# Fitting a nanobody to a DUF4325 domain

How can one binder suit a surface where acidic and basic side chains crowd together beside a hydrophobic patch? That is the problem at this site on a DUF4325 domain-containing protein from Nitrospira, where strands and loops carry charges and histidines, and the neighbouring helices offer mostly nonpolar groups. Nothing here has been measured: all structures and effects on binding are computed predictions.

Target sequence: MGNVTGDSPQPEFDLECHGDSVRIRLLRPDFIARSEARRLLANLENVREIIVDFRDVRSVGQGFADEVFRVFTTRHPGIVIHPEHASPPVLAMIKHVRPATPPE

Starting nanobody (VHH): QVQLVESGGGLVQPGGSLRLSCAASGFALRSASASWVRQAPGEGFEWVSSIGRAGDTHDGDSAKGRFTTSRDDAKNTLYLQMSNLQPEDTGVYYCATVRTNPGGDIDISWGQGTQVTVSS

The two are predicted to dock like this:
């Protein structure tokens, strides 16, 4: 009997909690849709920092990046999201969805 | 006044070694995550290796355990130790840093690059 959970047996992400900080390790090569972002951010409104580990990610879609780095942070200004191990295409998309606002 | 300056590139023979440096100024490198990225002529950027704020490292498939990324907080400098270099490692090597500022802004900085050429 084979695995019936689709084409990939591994989960989309893992969470590790460290005090008031959480690390999300992304486990797929591509994250495209806003719904994917909402799933990984679900129930994380009570932390102070979210580290998103992109080491296995080849690319992200604009909707995914916008939901994580603009929409969520706007909705929760007390929560900081820190990307780590991000490739150049992922960094470019993060910059694209989150235009810098000059500090005052 | 944030600045990243790579150095240490050069011409080596196959099997040789190089140590690249990325000197950071304008911020504490310990507060950032960092990556080494390379680009061969006519190709896109390829992720080589990275180090998180906690010091954990991860190497890309092309490095195959031959490259070691490290950070020296006293010198505010990121290093890439490369060994057993092959012609396909030829390219311009860049460092990149990512910091999340107070208020949630994400600051991504790139260096100018240093050329690595592996040829006999």
């Amino acid at each position: 009997m084979g695995n019936v959970t689709g084409d990939s047996p591994q989960p989309e992400f893992d969470l590790e909690c460290h005090g008031d900080s959480v690390r999300i390790r992304l486990l797929r090569p591509d994250f495209i849709a806003r719904s994917e972002a909402r799933r990984l951010l679900a129930n994380l409104e009570n932390v102070r920092e979210i580290i998103v580990d992109f080491r296995d990610v080849r690319s992200v879609g604009q909707g995914f990046a916008d939901e994580v780095f603009r929409v969520f942070t706007t909705r929760h200004p007390g929560i900081v999201i820190h990307p780590e191990h991000a490739s150049p295409p992922v960094l470019a998309m993060i910059k694209h969805v989150r235009p810098a606002t000059p500090p005052e | 006044q944030v600045q990243l300056v790579e150095s240490g590139g050069g011409l080596v023979q196959p099997g040789g070694s190089l140590r690249l440096s990325c000197a950071a100024s304008g911020f504490a490198l310990r507060s950032a995550s960092a990556s080494w990225v390379r680009q061969a002529p006519g190709e896109g950027f390829e992720w080589v290796s990275s180090i998180g704020r906690a010091g954990d490292t991860h190497d890309g498939d092309s490095a195959k355990g031959r490259f070691t990324t490290s950070r020296d907080d006293a010198k505010n400098t990121l290093y890439l130790q490369m060994s057993n270099l092959q012609p396909e490692d030829t390219g311009v090597y860049y460092c990149a840093t990512v910091r999340t500022n107070p208020g949630g802004d994400i600051d991504i900085s790139w260096g100018q690059g240093t050329q690595v050429t592996v040829s006999s």

Residues are numbered sequentially along each chain, without an antibody numbering scheme. All mutations are in the binder, and each variant is compared with the parent sequence, meaning the best design up to that point.

## 1. I108→L

What happens when I108 in CDR3 becomes its isomer, leucine?

Predicted binding is much weaker. Isoleucine rests against L91 in a target helix, whereas leucine only grazes target L91 and K95. Binder W110 also loses its contact with target P88. Since size and hydrophobicity hardly change, the position of the side-chain branch probably matters. I108 stays.

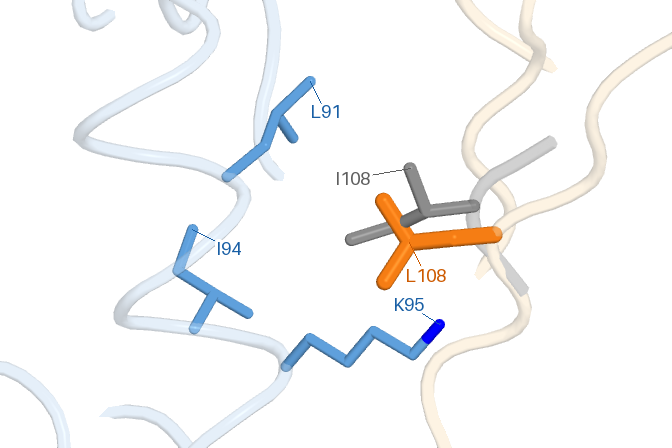
I108→L near target L91, I94 and K95, with the old side chain gray, the new one orange and target residues blue. Each close-up shows one of several predicted models, with close polar atoms joined by dashes; the discussion ignores those that don't recur across predictions.

## 2. S31→G + D56→I

How does the binder fare with glycine at 31 in CDR1 and isoleucine at 56 in CDR2?

It underperforms badly in silico, and both mutations are dropped. In the parent sequence, S31 only brushes target H82, but D56 forms a salt bridge with target R55 and a hydrogen bond with H85. Isoleucine's side chain can make neither, a plausible cause, although the variant has no reliable modelled complex to inspect.

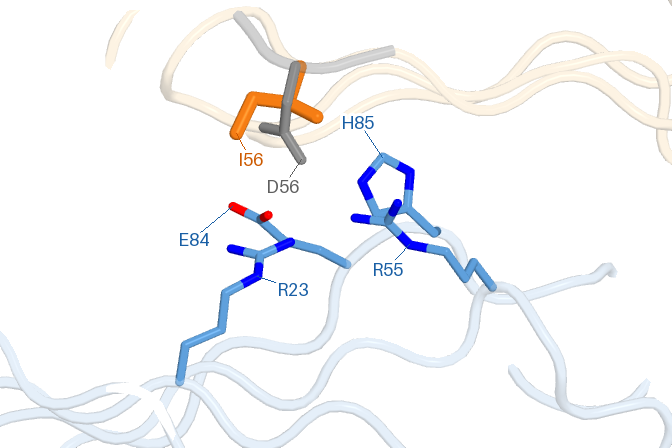
D56→I beside target R23, R55, E84 and H85.

## 3. S33→L + D105→E

What follows from leucine at 33 in CDR1 together with a longer acid at 105 in CDR3?

The result is a large predicted loss, with the binder's placement left uncertain. Binder S33 normally hydrogen-bonds to the backbone of target P83 and lies against E84, while binder D105 pairs with target R98. Leucine replaces a hydroxyl with bulk, and glutamate moves a charge outward. Either could be responsible.

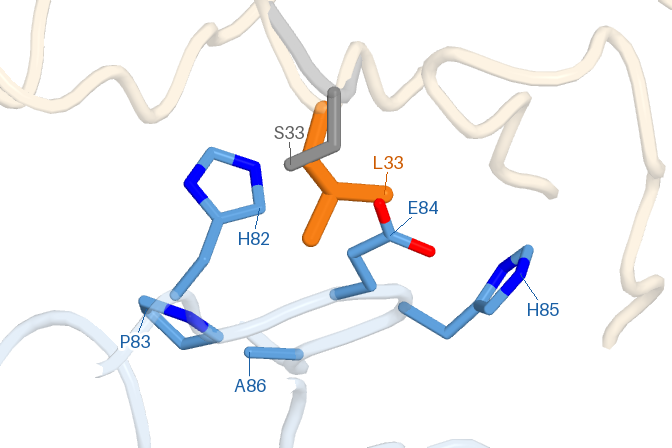
S33→L laid onto the parent's pose, beside target H82 through A86.

## 4. S35→T + V98→R

Suppose S35 in CDR1 gains a methyl group and V98 in CDR3 becomes arginine: what is the effect?

Predicted binding is far weaker, and no dependable bound arrangement emerges. Binder S35 scarcely reaches target A86, but V98 sits against the target's nonpolar P83 and L91. A long, charged arginine seems poorly suited there, though its effect cannot be separated from the threonine's.

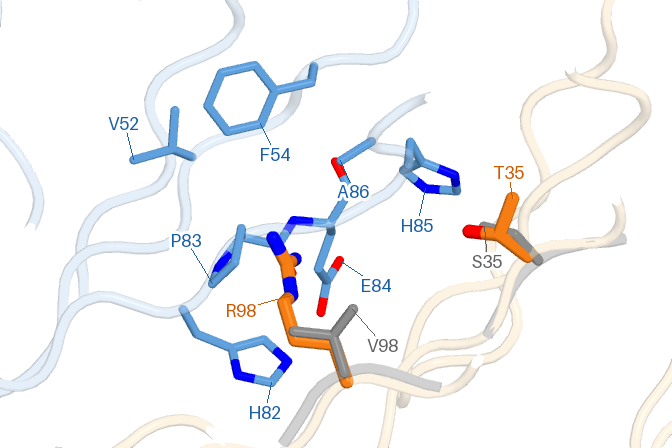
S35→T + V98→R superimposed on the parent's pose, near target residues including P83, H85 and A86.

## 5. G52→Q + R99→L

What do glutamine at 52 in CDR2 and leucine at 99 in CDR3 do together?

They bring a large predicted loss. Both original residues make only glancing contact, G52 with target E84 and H85, and R99 with target H82. Those contacts do not explain the result, and the variant cannot be placed reliably. Glycine may provide room or a backbone shape that CDR2 needs.

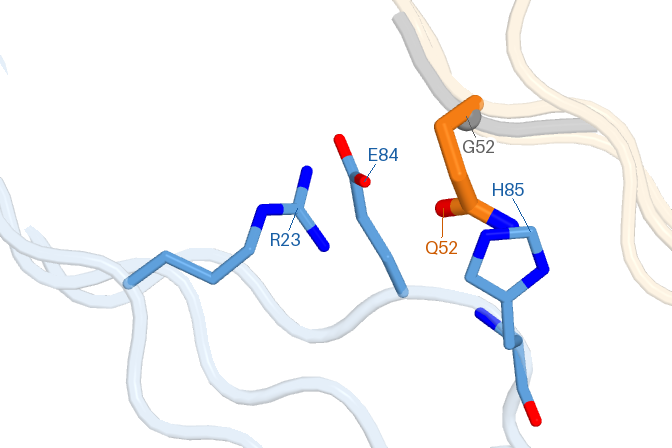
G52→Q laid onto the parent's pose, near target R23, E84 and H85.

## 6. S50→Q + R99→H

How does glutamine at 50 in CDR2 perform alongside histidine at 99 in CDR3?

This variant underperforms by a wide margin in silico and has no well-defined position on the target. Binder S50 lies against target H85 and hydrogen-bonds to it. Glutamine can also form hydrogen bonds, but may be too long for so close a partner. The loss of binder R99 could contribute too.

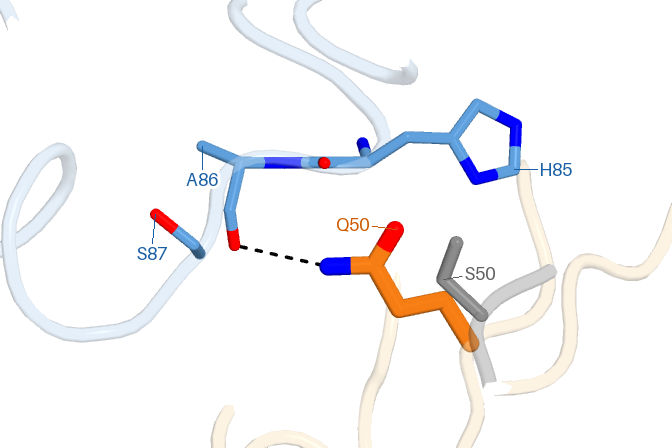
S50→Q beside target H85, A86 and S87.

## 7. S33→A + D56→E

What comes of two conservative mutations, alanine at 33 in CDR1 and glutamate at 56 in CDR2?

Predicted binding is much weaker, with no trustworthy model of the complex. Alanine lacks the hydroxyl that S33 offers to the backbone of target P83. Glutamate keeps the charge of D56 but may misplace it relative to target R55 and H85. Similar chemistry need not preserve hydrogen-bond geometry.

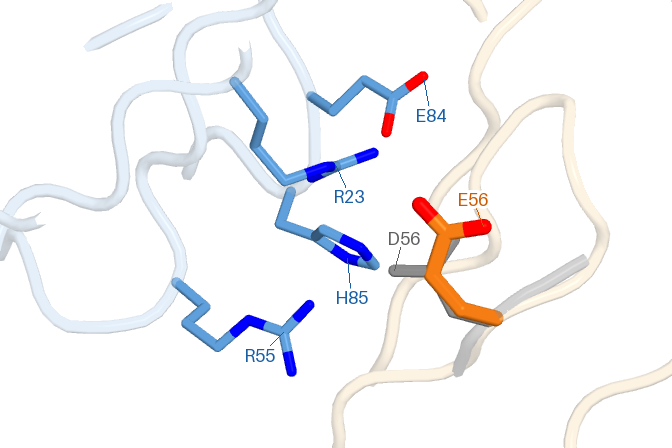
D56→E set onto the parent's pose, among target R23, R55, E84 and H85.

## 8. G52→S + D105→E

Which way does the prediction move with serine at 52 in CDR2 and glutamate at 105 in CDR3?

It moves toward weaker predicted binding. S52 skims target E84 and H85 much as glycine does, but E105 loses the salt bridge to target R98. Binder R53 also loses its backbone hydrogen bond to target E84, suggesting a shift in CDR2. Binder D56 is no longer close to the like charge of E84, which apparently does not compensate.

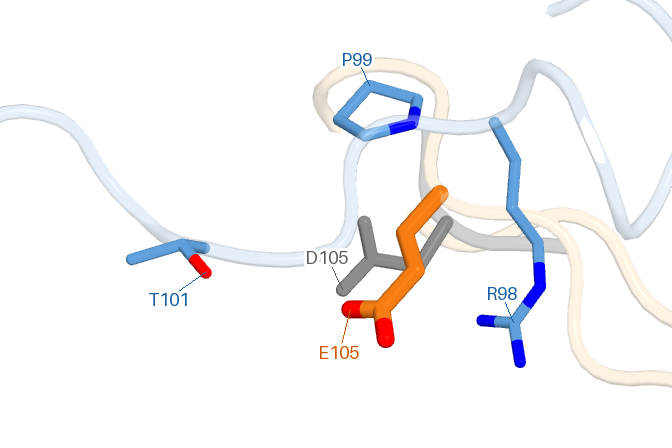
D105→E near target R98, P99 and T101.

## 9. D56→N + V98→A

What if D56 in CDR2 becomes a neutral amide while V98 in CDR3 shrinks to alanine?

A large predicted loss follows, and the bound geometry is unresolved. Neutralizing binder D56 should ease repulsion from target D53 and E84, but it forfeits the salt bridge to target R55. Alanine offers less nonpolar surface to target P83 and L91. Either sacrifice might outweigh the relief.

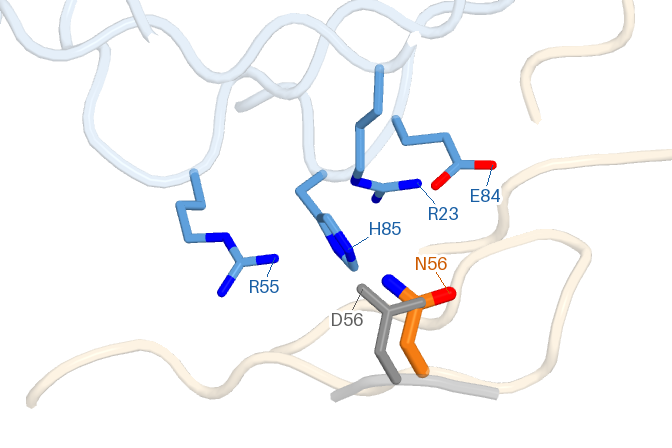
D56→N among target R23, R55, E84 and H85.

## 10. S33→R + G52→A

How does the design respond to arginine at 33 in CDR1 and alanine at 52 in CDR2?

It underperforms severely in silico. An arginine near target E84 could in principle form a salt bridge, but no credible complex is obtained. Binder S33 is already close enough to bond to the target backbone, so enlarging both it and G52 may crowd the surface around target E84.

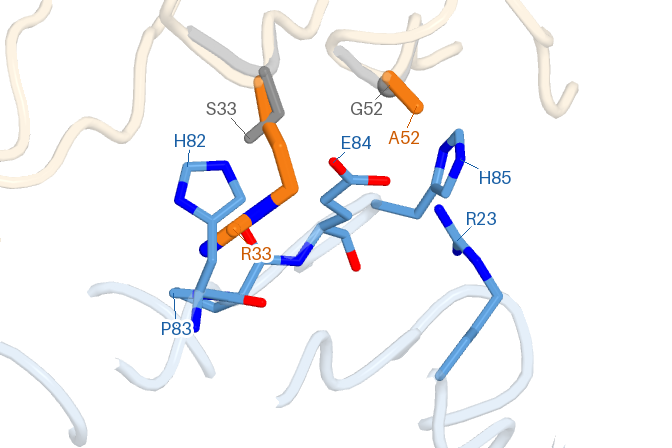
S33→R + G52→A laid onto the parent's pose, near target R23 and H82 through H85.

## 11. R53→I + D56→E

Within CDR2, what is the effect of isoleucine at 53 with glutamate at 56?

Predicted binding is far weaker. I53 keeps the contact with target H82 and the backbone hydrogen bond to E84, but loses arginine's salt bridges to target E49 and E84. E56 pairs with target R23, giving up R55 and H85. Farther away, binder V98 and W110 lose contact with target L91 and P88, respectively, so the charged pairs may help seat the whole binder. The starting design remains the parent sequence.

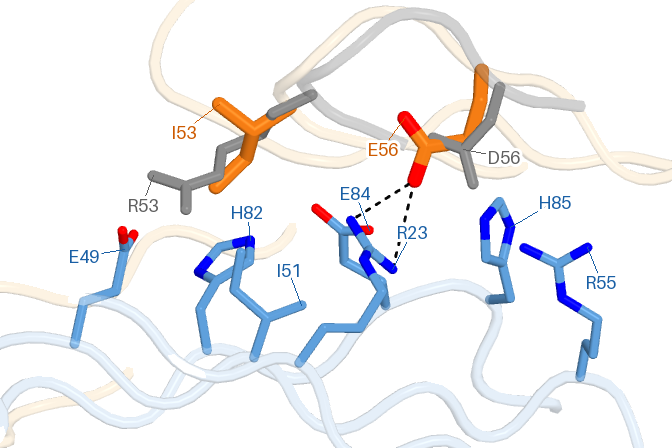
R53→I + D56→E with target R23, E49, R55, H82, E84 and H85.

## 12. S31→Y + T100→S

What results from tyrosine at 31 in CDR1 and serine at 100 in CDR3?

The pair gives a predicted gain and is carried forward. Y31, like serine, only brushes target H82. S100 keeps the hydrogen bonds to target H82 and the I81 backbone, while shedding threonine's packing against V80 and I81. Binder G103 gains a backbone-to-backbone hydrogen bond with target P77, although binder I106 loses contact with target P83. Removing the methyl group may let CDR3 settle differently, but neither mutation can be credited alone.

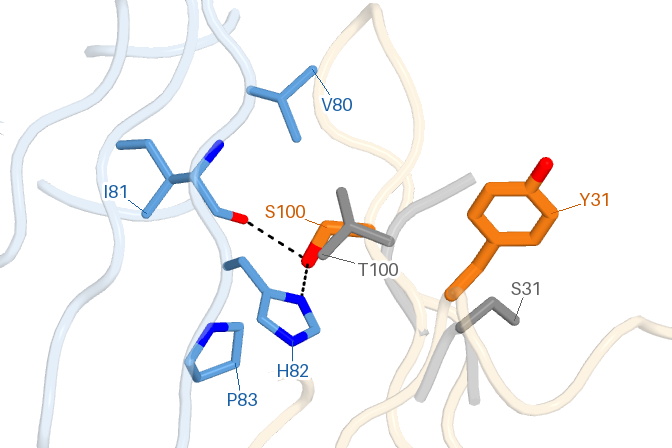
S31→Y + T100→S beside target V80, I81, H82 and P83.

## 13. I51→W + G52→V

What happens when adjacent CDR2 residues grow into tryptophan and valine?

The variant greatly underperforms the new parent sequence in silico and is discarded. Binder I51 and G52 make only marginal contact around target H85, and the variant's placement is too uncertain to interpret. Added bulk may distort the loop, consistent with the other replacements of G52, though each comes with a second mutation.

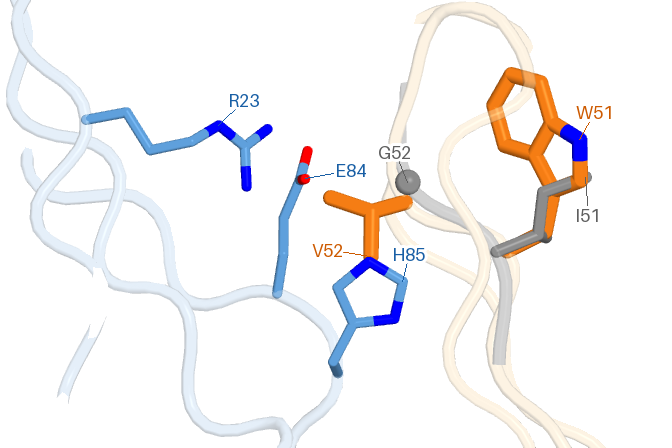
I51→W + G52→V overlaid on the parent's pose, near target R23, E84 and H85.

## 14. D56→E + H58→Y

How does glutamate at 56 fare when its CDR2 companion is tyrosine at 58?

Predicted binding is weaker, so neither is kept. E56 again trades its bonds to target R55 and H85 for a salt bridge with target R23. Y58 still lies against R55 and H85, but lacks histidine's hydrogen bond to the R55 backbone. Retained packing seems unable to replace these directional interactions.

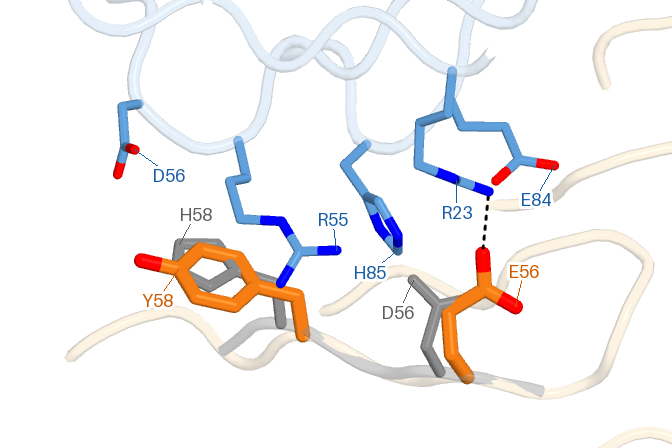
Binder D56→E + H58→Y among target R23, R55, E84 and H85.

## 15. S35→I + R53→Q

What is the outcome with isoleucine at 35 in CDR1 and glutamine at 53 in CDR2?

The predicted loss is large, and the parent sequence stands. Glutamine is polar but uncharged, so it cannot reproduce the salt bridges from binder R53 to target E49 and E84. Isoleucine adds bulk where S35 just reaches target A86. Without a reliable complex, both remain possible causes.

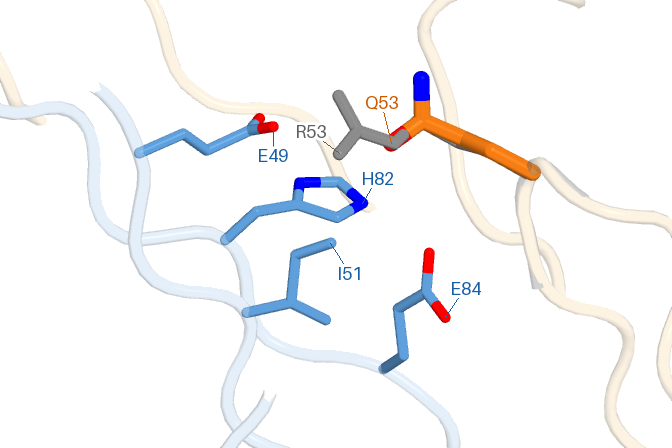
R53→Q laid onto the parent's pose, near target E49, I51, H82 and E84.

## 16. A34→S + N101→S

What do serines at 34 in CDR1 and 101 in CDR3 change?

This variant outperforms the parent sequence in silico and replaces it. Binder residue 34 has no persistent contact with the target before or after, and residue 101 only grazes target V80 in either form. The contacts therefore leave the gain unexplained, though an effect on loop shape is possible.

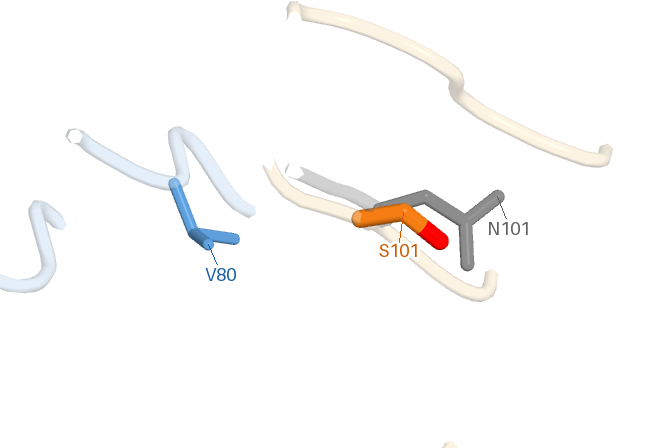
N101→S beside target V80.

## 17. S100→G

What happens if position 100 in CDR3 loses its side chain altogether?

Predicted binding is stronger, and G100 joins the parent sequence. Serine's hydrogen bond to the target I81 backbone disappears, and glycine bonds to target H82 through its own backbone. Binder R53 gains a hydrogen bond to H82 and contact with target E84. Binder S33 switches its hydrogen bonding from target H82 and the P83 backbone to the H85 backbone, while binder H58 loses its packing against H85. This gain belongs to a single mutation, which plausibly lets the loops fit the target strand better.

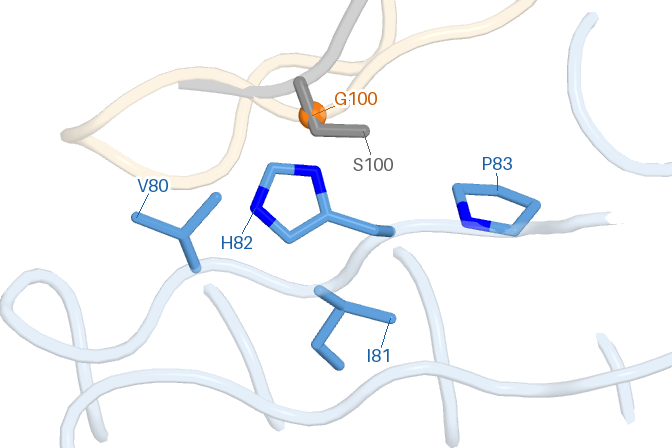
S100→G beside target V80, I81, H82 and P83.

## 18. I108→V

How does shortening I108 in CDR3 to valine affect the design?

Predicted binding is essentially unchanged, so the parent sequence keeps isoleucine. Valine preserves the contacts that I108 now makes with target L91, I94 and K95, though binder G100 loses its bond to target H82 and binder I106 its contact with target I94. Valine and isoleucine both branch at the β-carbon, unlike leucine, which suggests that this shape suits the helix surface.

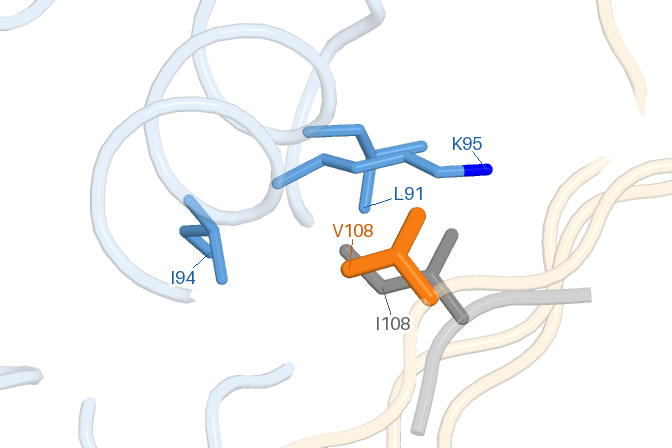
I108→V against target L91, I94 and K95.

## The resulting design

The best design is variant 17, carrying S31→Y + A34→S + T100→G + N101→S. Its predicted binding is much stronger than that of the starting nanobody, and its interface is modelled with confidence.

Final sequence: QVQLVESGGGLVQPGGSLRLSCAASGFALRYASSSWVRQAPGEGFEWVSSIGRAGDTHDGDSAKGRFTTSRDDAKNTLYLQMSNLQPEDTGVYYCATVRGSPGGDIDISWGQGTQVTVSS

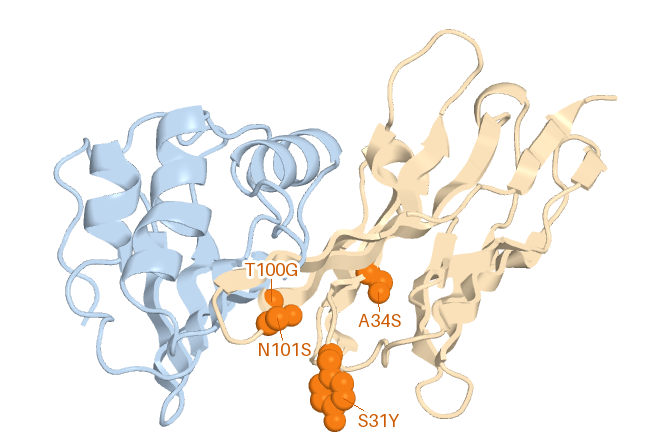
The whole final complex, with the target pale blue, the binder pale orange and side chains that differ from the start shown as orange spheres.

## What this target wants from a binder

On the polar part of the site, the predictions favor charges of the appropriate sign and reach. Binder R53 pairs with target E49 and also engages H82 and E84, binder D56 bridges to target R23 and R55, and binder D105 meets target R98. Small hydroxyl residues, binder S33 and S50, hydrogen-bond to target H85. Variants that lengthen either aspartate, remove the charge at 53 or 56, or enlarge binder S33, S35, S50 or G52 all underperform in silico. These changes are best avoided, though each appears only alongside another mutation.

On the helical part, the modelled interface relies on nonpolar side chains. Binder V98 covers target P83 and L91, binder I106 reaches target F69, P83 and I94, and the binder's framework residues V37, F45, W47 and W110 surround target P88. At binder position 108, the predictions favor isoleucine or valine over leucine.

Where CDR3 meets the target strand at H82, they favor glycine at binder position 100, which leaves the hydrogen bonding to the backbone and may give the surrounding loops room to settle.